Interviewer: The target is dTDP-4-dehydrorhamnose 3,5-epimerase from a Calditrichota bacterium.

Target sequence: MIEGLSAELLTPQCNAQGRWLKLWPEVASGADNGFSLSIAYPGAVSAWLSPQTPCRLICLQGMIQLAVFDSRRKAASFATLEEYFIGEHHLLGLTLPAGLHFGWKVLSAGEAWLLSDAAPLLETPPDLPADTDLIPYQW

Starting minibinder: MSLRERLTAALEREYYPQVDRAWLENLKNAGEHDLDSPEAKELYRKLRKFARPMIEKEVEELEAEEAAQ

Backbone model:
């Protein structure tokens, strides 16, 4: 073996909405979760996540309808809902502060690839179900 | 009025103007111009319902602080 070279086969974990990988988890430290890739199945809805740490999100392949609801009591934008349509033809990098509620629906015919600087988004348990009546949004 | 009732009323006066502002903003973002439409009324109901647990939690915290003094 070449000195300093290492090789590791990555095996994705999966659920009904897709599969995910943690990318080089050994570089994570403290509140830093490293990077993750979530590969969401066409038509899948994943909502409503409310991480307690900020995260960055890009949709690199496919297309998602991303909905963000500001549940932060003290924010000037409290209770505001916004939609973003992002993907390989609209590479918008989002920075999501902690305490929001957000989710997505895969609109593309193929899988959507979500890169994040947080724990895998598809592994993250939702805080509220996608069909909750507490958030005024219909998927 | 009980302490709980007074605290609830005070927090409602704080939260509900924010709900009203968010209601109008969300209607504007959705392109809904009729404030009396079923869609607008349902949106208002849901926004108020979202705020209710926050009001209730904050009342409980303030009651606990008062009891500890």
């Amino acid at each position: 073996m070449i000195e300093g070279l290492s090789a590791e086969l990555l095996t994705p974990q999966c659920n009904a909405q897709g599969r995910w990988l943690k990318l080089w988890p050994e570089v994570a430290s403290g509140a830093d979760n490293g990077f993750s890739l979530s590969i969401a199945y066409p038509g899948a809805v994943s909502a409503w996540l409310s991480p307690q740490t900020p995260c960055r999100l890009i949709c690199l392949q496919g297309m998602i309808q991303l909905a963000v609801f500001d549940s932060r009591r003290k924010a000037a934008s409290f209770a505001t809902l916004e939609e973003y349509f992002i993907g390989e033809h609209h590479l918008l990098g989002l920075t999501l502060p902690a305490g929001l509620h957000f989710g997505w629906k895969v609109l593309s015919a193929g899988e959507a690839w979500l890169l994040s600087d947080a724990a895998p988004l598809l592994e993250t348990p939702p805080d509220l179900p996608a069909d909750t009546d507490l958030i005024p949004y219909q998927w | 009025m009980s302490l709980r009732e007074r605290l609830t009323a005070a927090l409602e006066r704080e939260y509900y103007p924010q709900v009203d502002r968010a209601w109008l903003e969300n209607l504007k973002n959705a392109g809904e111009h009729d404030l009396d439409s079923p869609e607008a009324k349902e949106l208002y109901r849901k926004l108020r319902k979202f705020a209710r647990p926050m009001i209730e939690k904050e009342v409980e915290e303030l009651e606990a602080e008062e009891a500890a003094q």

Designer: All structures and outcomes here are a model's predictions, plausible but unconfirmed by measurement.

Interviewer: Is K49->R/E58->T expected to enhance or reduce affinity?

Designer: Reduce it. On the binder's second helix, K49 forms a salt bridge with the target's D133, and E58 with its R73. Arginine keeps the charge and threonine does not, which may be the cost, but the variant cannot be placed reliably. The starting design remains our template.

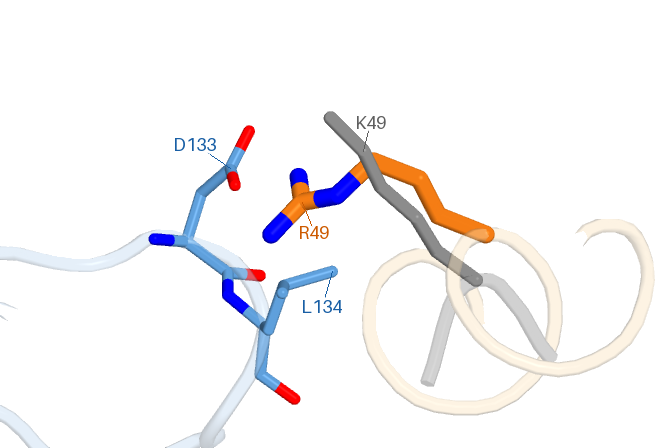
K49->R overlaid on the template's pose near target D133 and L134, with old side chains gray, new ones orange and target residues blue. Only one of the repeated predictions is pictured each time, with dashes for its possible hydrogen bonds; some don't hold up in repeat predictions, and the text doesn't count them.

Interviewer: How does predicted affinity change with N26->Y/K49->N?

Designer: It falls. N26, on the binder's first helix, hydrogen-bonds to the backbone of target strand residues A79 and L81. The new pose is uncertain, but tyrosine probably cannot mimic that compact amide, and asparagine at 49 lacks the charge for D133.

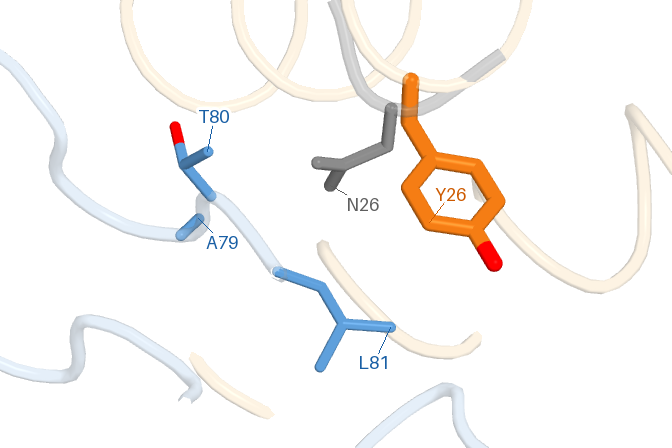
N26->Y overlaid on the template's pose near target A79, T80 and L81.

Interviewer: Does A22->L/E25->K improve modelled binding, or is it a liability?

Designer: It's a predicted liability. Binder A22 rests against the target's A79, while E25 only grazes T80. Leucine may crowd that spot, though without a dependable pose I can't separate this from the charge reversal.

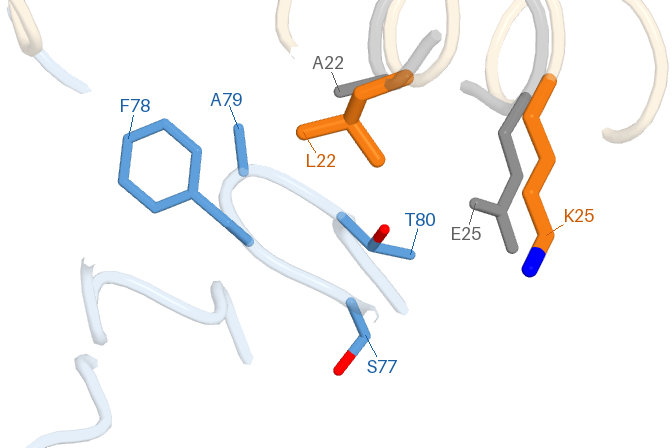
A22->L/E25->K overlaid on the template's pose near target F78, A79 and T80.

Interviewer: Should Y15->D/F50->W enhance or reduce affinity?

Designer: It's expected to reduce it. Binder Y15 lies against the target's R73 and F78 and hydrogen-bonds to R73, while F50 nestles among F69, S71, F78 and L134. Aspartate gives up a ring and tryptophan may be too large, but no trustworthy pose emerges.

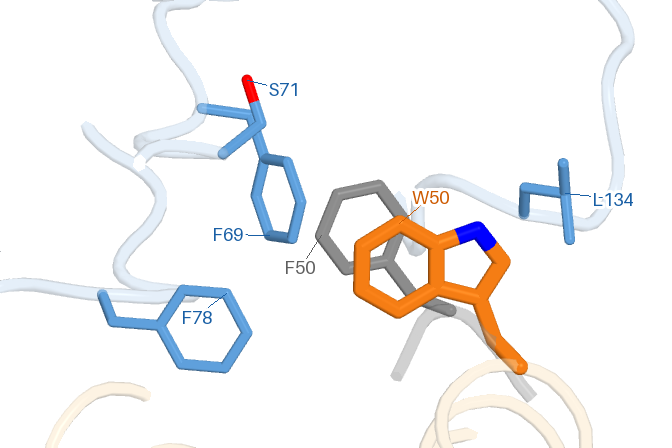
F50->W overlaid on the template's pose near target F69, S71, F78 and L134.

Interviewer: Describe the predicted affinity after Q18->L/P53->H.

Designer: It rises, and this becomes the template. Q18 touches the target's F78; leucine adds R73. P53 has no lasting contact, whereas histidine hydrogen-bonds to the target's D127 and leans on L128 and L134. Added packing may help, as may removing a helix-straining proline.

The binder also shifts. Its R45 pairs with target D133 and its F50 reaches H101, while Y15 and R21 lose hydrogen bonds and A22 leaves A79. Neither replacement can take sole credit.

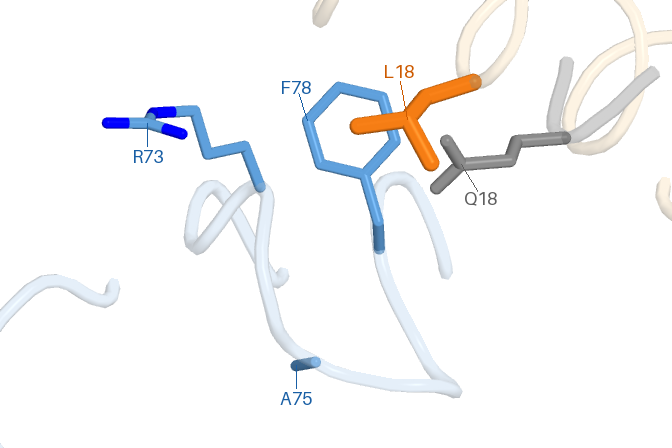
Q18->L beside target R73, A75 and F78.

Interviewer: Is F50->M/K57->R an improvement or a liability?

Designer: A liability for predicted binding. Methionine at 50 keeps the target's F69, L134 and I135 but loses S71, H101 and L128, suggesting that it fills the site less well than a ring. Arginine preserves K57's salt bridge to target D127, but binder H53 loses its hydrogen bond there.

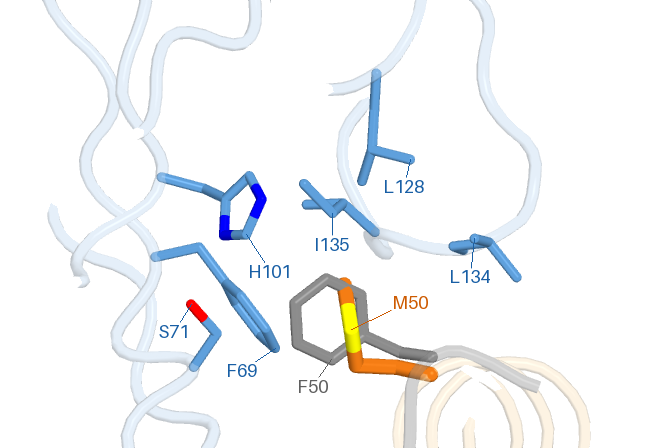
F50->M among target F69, S71, H101, L128, L134 and I135.

Interviewer: Is M54->E/E56->A expected to be enhancing or reducing?

Designer: Strongly enhancing, so both replacements enter the template. M54 lies against the target's S71 and H101; glutamate instead forms a salt bridge with R73. Position 56 has no persistent contact before or after.

The pose moves again: binder E14 switches from target R73 to K74, which Y15 and L18 now touch too, and R45 releases D133. Matching acids to this basic loop is a plausible explanation, though A56 could contribute by favoring the helix.

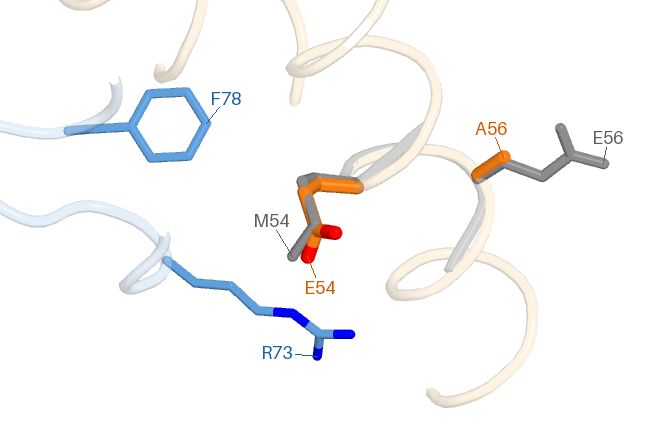
M54->E/E56->A with target R73 and F78, the old binder overlaid on the new pose.

Interviewer: What happens to predicted affinity with E14->S/N26->T?

Designer: It drops sharply. Serine at 14 gives up the salt bridge to the target's K74. Threonine at 26 keeps the backbone hydrogen bond to L81 but loses the one to A79. Both shorter side chains seem to leave partners out of reach.

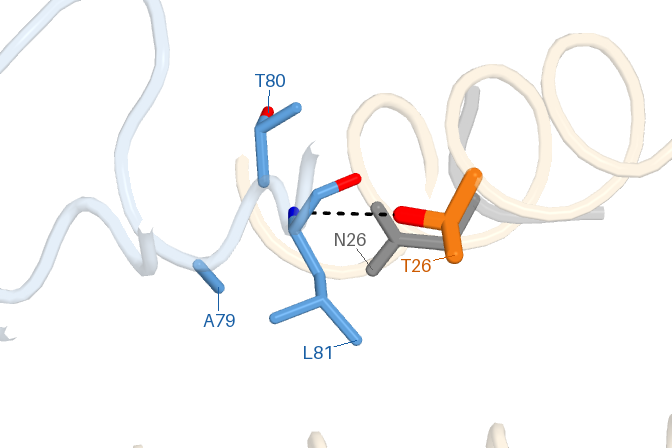
N26->T beside target A79, T80 and L81.

Interviewer: Does L11->Q/A22->M help or hurt modelled binding?

Designer: It hurts badly in the prediction. Binder L11 only brushes the target's K74, while A22 is back against A79. The variant has no convincing placement, but methionine, like leucine earlier, may need more room than there is.

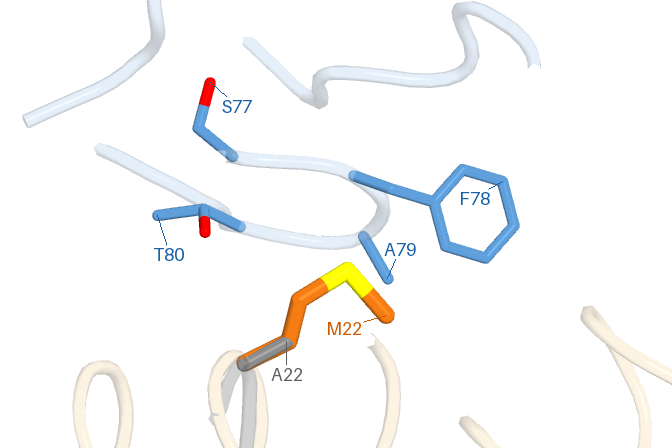
A22->M overlaid on the template's pose near target F78, A79 and T80.

Interviewer: Would Y15->V/N26->I enhance or reduce affinity?

Designer: A large reduction is expected. Binder Y15 spans the target's R73, K74 and F78, a lot for valine to cover, and isoleucine's side chain cannot make N26's hydrogen bonds. That is chemical inference, since the pose is unresolved.

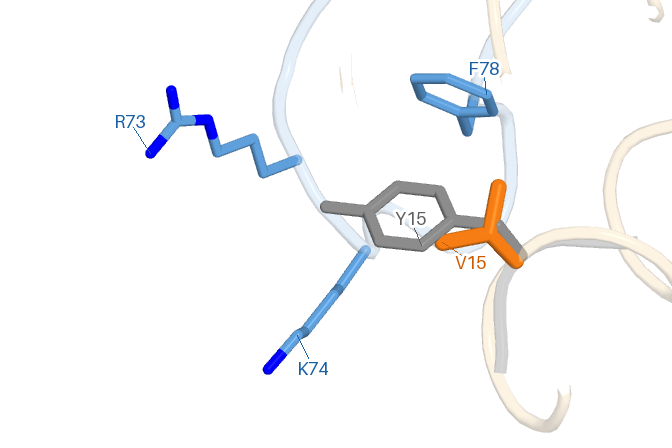
Y15->V overlaid on the template's pose near target R73, K74 and F78.

Interviewer: Describe the change in predicted affinity from N29->V/E54->D.

Designer: It falls steeply, and the binder's position becomes uncertain. Its N29 skims the target's T80, L81 and E82, while E54 pairs with R73. Aspartate keeps the charge but may be too short; valine, which suits helices poorly, could also be responsible.

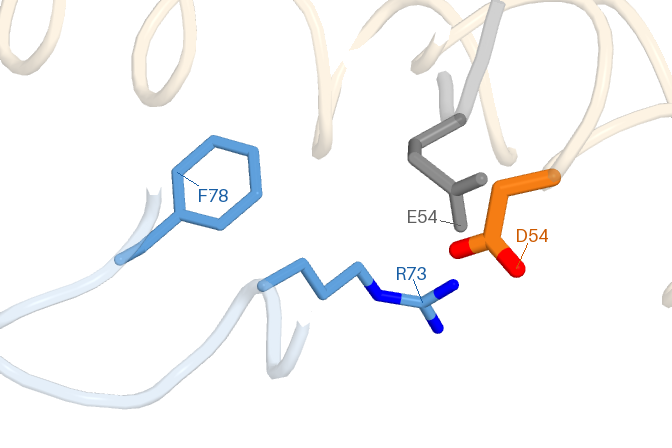
E54->D with target R73 and F78.

Interviewer: Is Y15->Q/H53->K an asset or a liability?

Designer: A serious liability for predicted binding. The binder loses the ring covering the target's R73, K74 and F78, and the one resting on L134. Flexible polar chains may substitute poorly, though no reliable pose shows how.

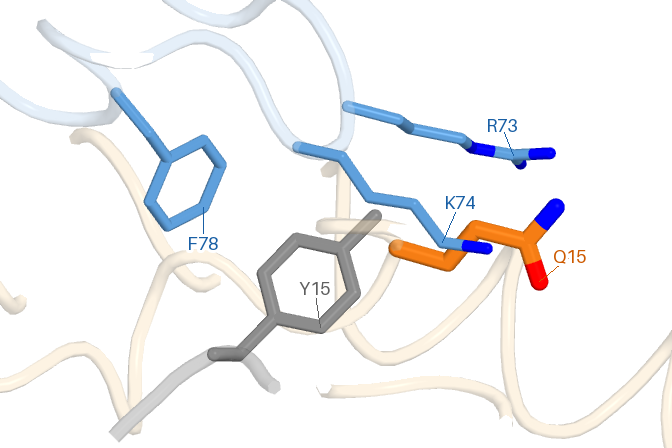
Y15->Q overlaid on the template's pose near target R73, K74 and F78.

Interviewer: Is E14->L/K57->G expected to raise or lower affinity?

Designer: Lower it greatly. Leucine cannot keep E14's salt bridge to the target's K74. Removing binder K57 might relieve repulsion from R73, but glycine tends to loosen helices. The model settles on no clear arrangement, so both remain suspects.

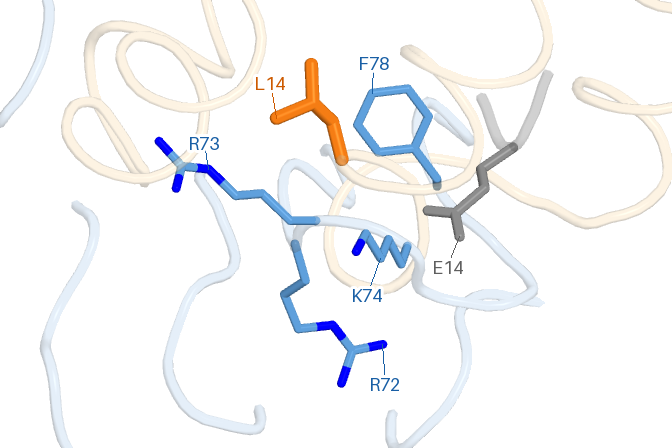
E14->L overlaid on the template's pose near target R73, K74 and F78.

Interviewer: How does predicted affinity respond to E14->D/E25->W?

Designer: It falls a long way. Aspartate at 14 still pairs with the target's K74. Tryptophan at 25 lies on T80, giving up a hydrogen bond to the target's M1 backbone but also removing a like charge near E82. These contacts don't explain so large a loss.

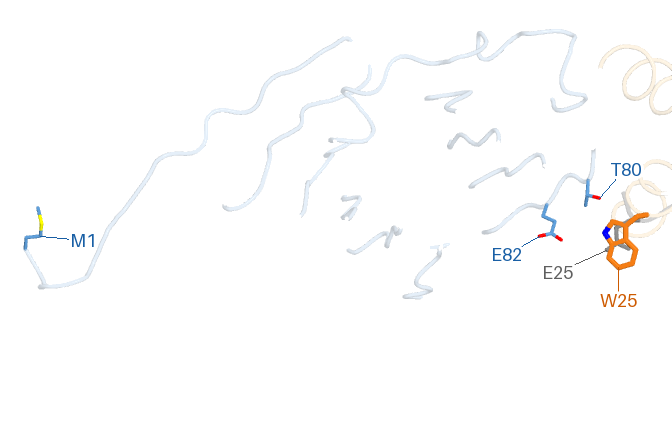
E25->W with target M1, T80 and E82.

Interviewer: Does E14->N/A22->L improve binding, or is it a liability?

Designer: It's predicted to be a major liability. Asparagine removes the charge facing the target's K74, and leucine again brings bulk next to A79. Either could matter, and the pose is too doubtful to decide.

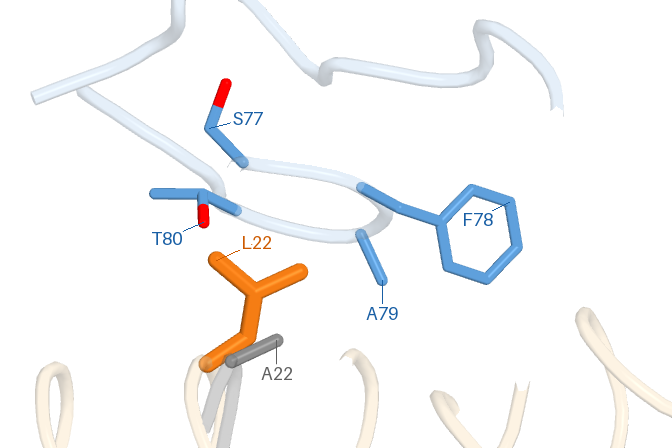
A22->L overlaid on the template's pose near target F78, A79 and T80.

Interviewer: Should L11->F/E61->R enhance or reduce affinity?

Designer: It's expected to reduce it greatly. Binder L11's slight touch on the target's K74 disappears, as does E61's salt bridge to R73, a partner arginine would repel. Binder E14 and E58 now pair with R73, and R45 with D133, but E14, Y15 and L18 all leave K74. The new bridges apparently don't compensate.

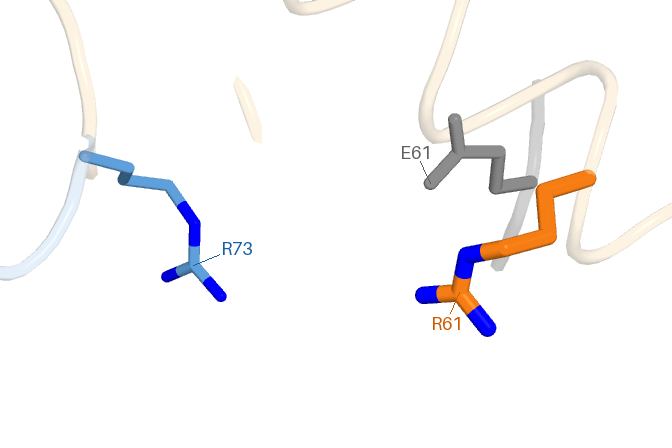
E61->R with target R73.

Interviewer: Describe the predicted affinity with A22->G/K46->E.

Designer: It falls. Glycine at 22 lacks the methyl group that meets the target's A79 and only skims that region. Position 46 touches target P136 with either charge. Binder V19 gains contact with F78, but E54 loses its bridge to R73, so the cost may be partly indirect.

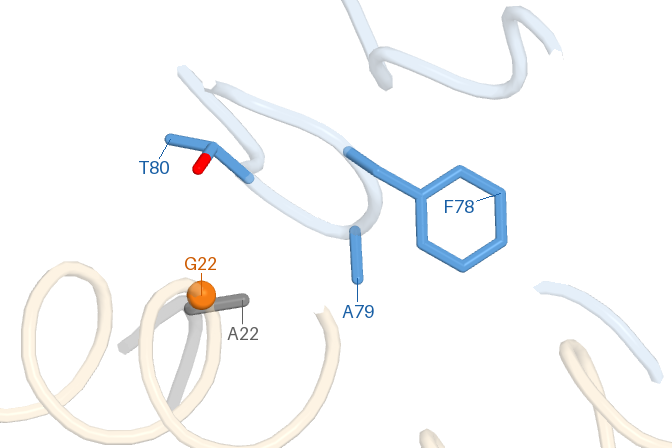
A22->G beside target F78, A79 and T80.

Interviewer: Does R21->N/A30->R help or hurt modelled binding?

Designer: It improves predicted binding, and both replacements stay. Asparagine at 21 gives up a hydrogen bond to the target's A76 backbone. Arginine at 30 reaches the backbone of target P136, forming a hydrogen bond where alanine had no regular contact, and binder E54 now also lies against F78. The exchange seems favorable, though neither replacement is tested alone.

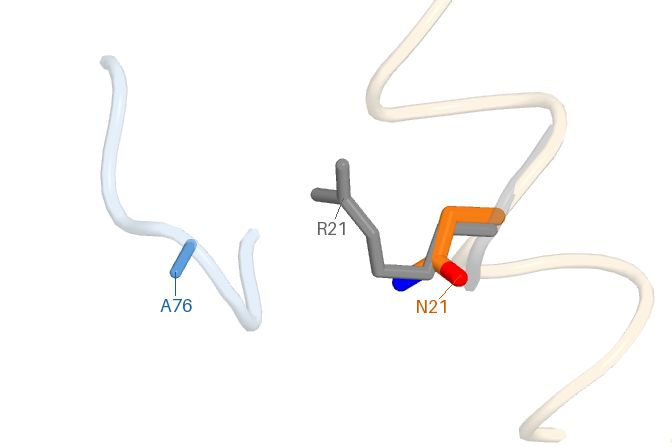
R21->N near target A76.

Interviewer: Which design comes out best overall?

Designer: That one, combining Q18->L/R21->N/A30->R/P53->H/M54->E/E56->A. Its predicted binding is far better than the starting design's, and its interface is modelled with confidence.

Final sequence: MSLRERLTAALEREYYPLVDNAWLENLKNRGEHDLDSPEAKELYRKLRKFARHEIAKEVEELEAEEAAQ

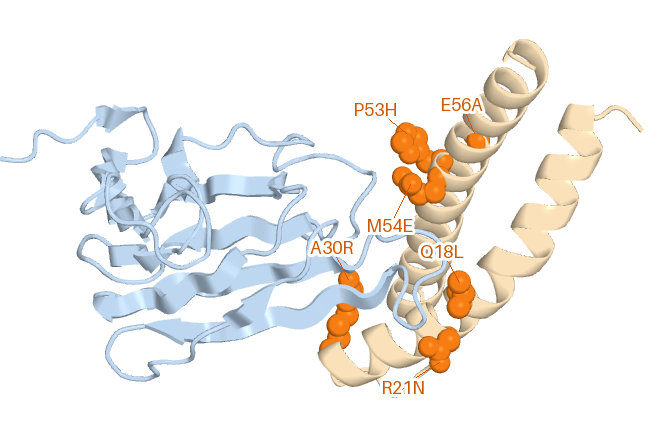
The final complex, with the target pale blue, the binder pale orange and side chains that differ from the start as orange spheres.

Interviewer: What does this target want from a binder?

Designer: The predictions favor nonpolar packing flanked by matched charges, with the caveat that every round changes a pair of residues. Binder F50 sits among the target's F69, S71, F78 and L134. Y15 and L18 cover F78 and K74, H53 meets L134, and L43, K46 and L47 rest on P136.

The target's R73 and K74 favor glutamates, at binder positions 54 and 61 for R73 and at 14 and 58 for K74, while its D133 pairs with K49. Exposed target backbone suits polar side chains: N26 for A79 and L81, N29 for L81, and R30 for P136. Binder position 22 appears to need alanine's small size.

The predictions discourage replacing the rings at 15 and 50, putting bulk or glycine at 22, losing the amide at 26, and shortening, neutralizing or reversing the acids facing the target's basic loop.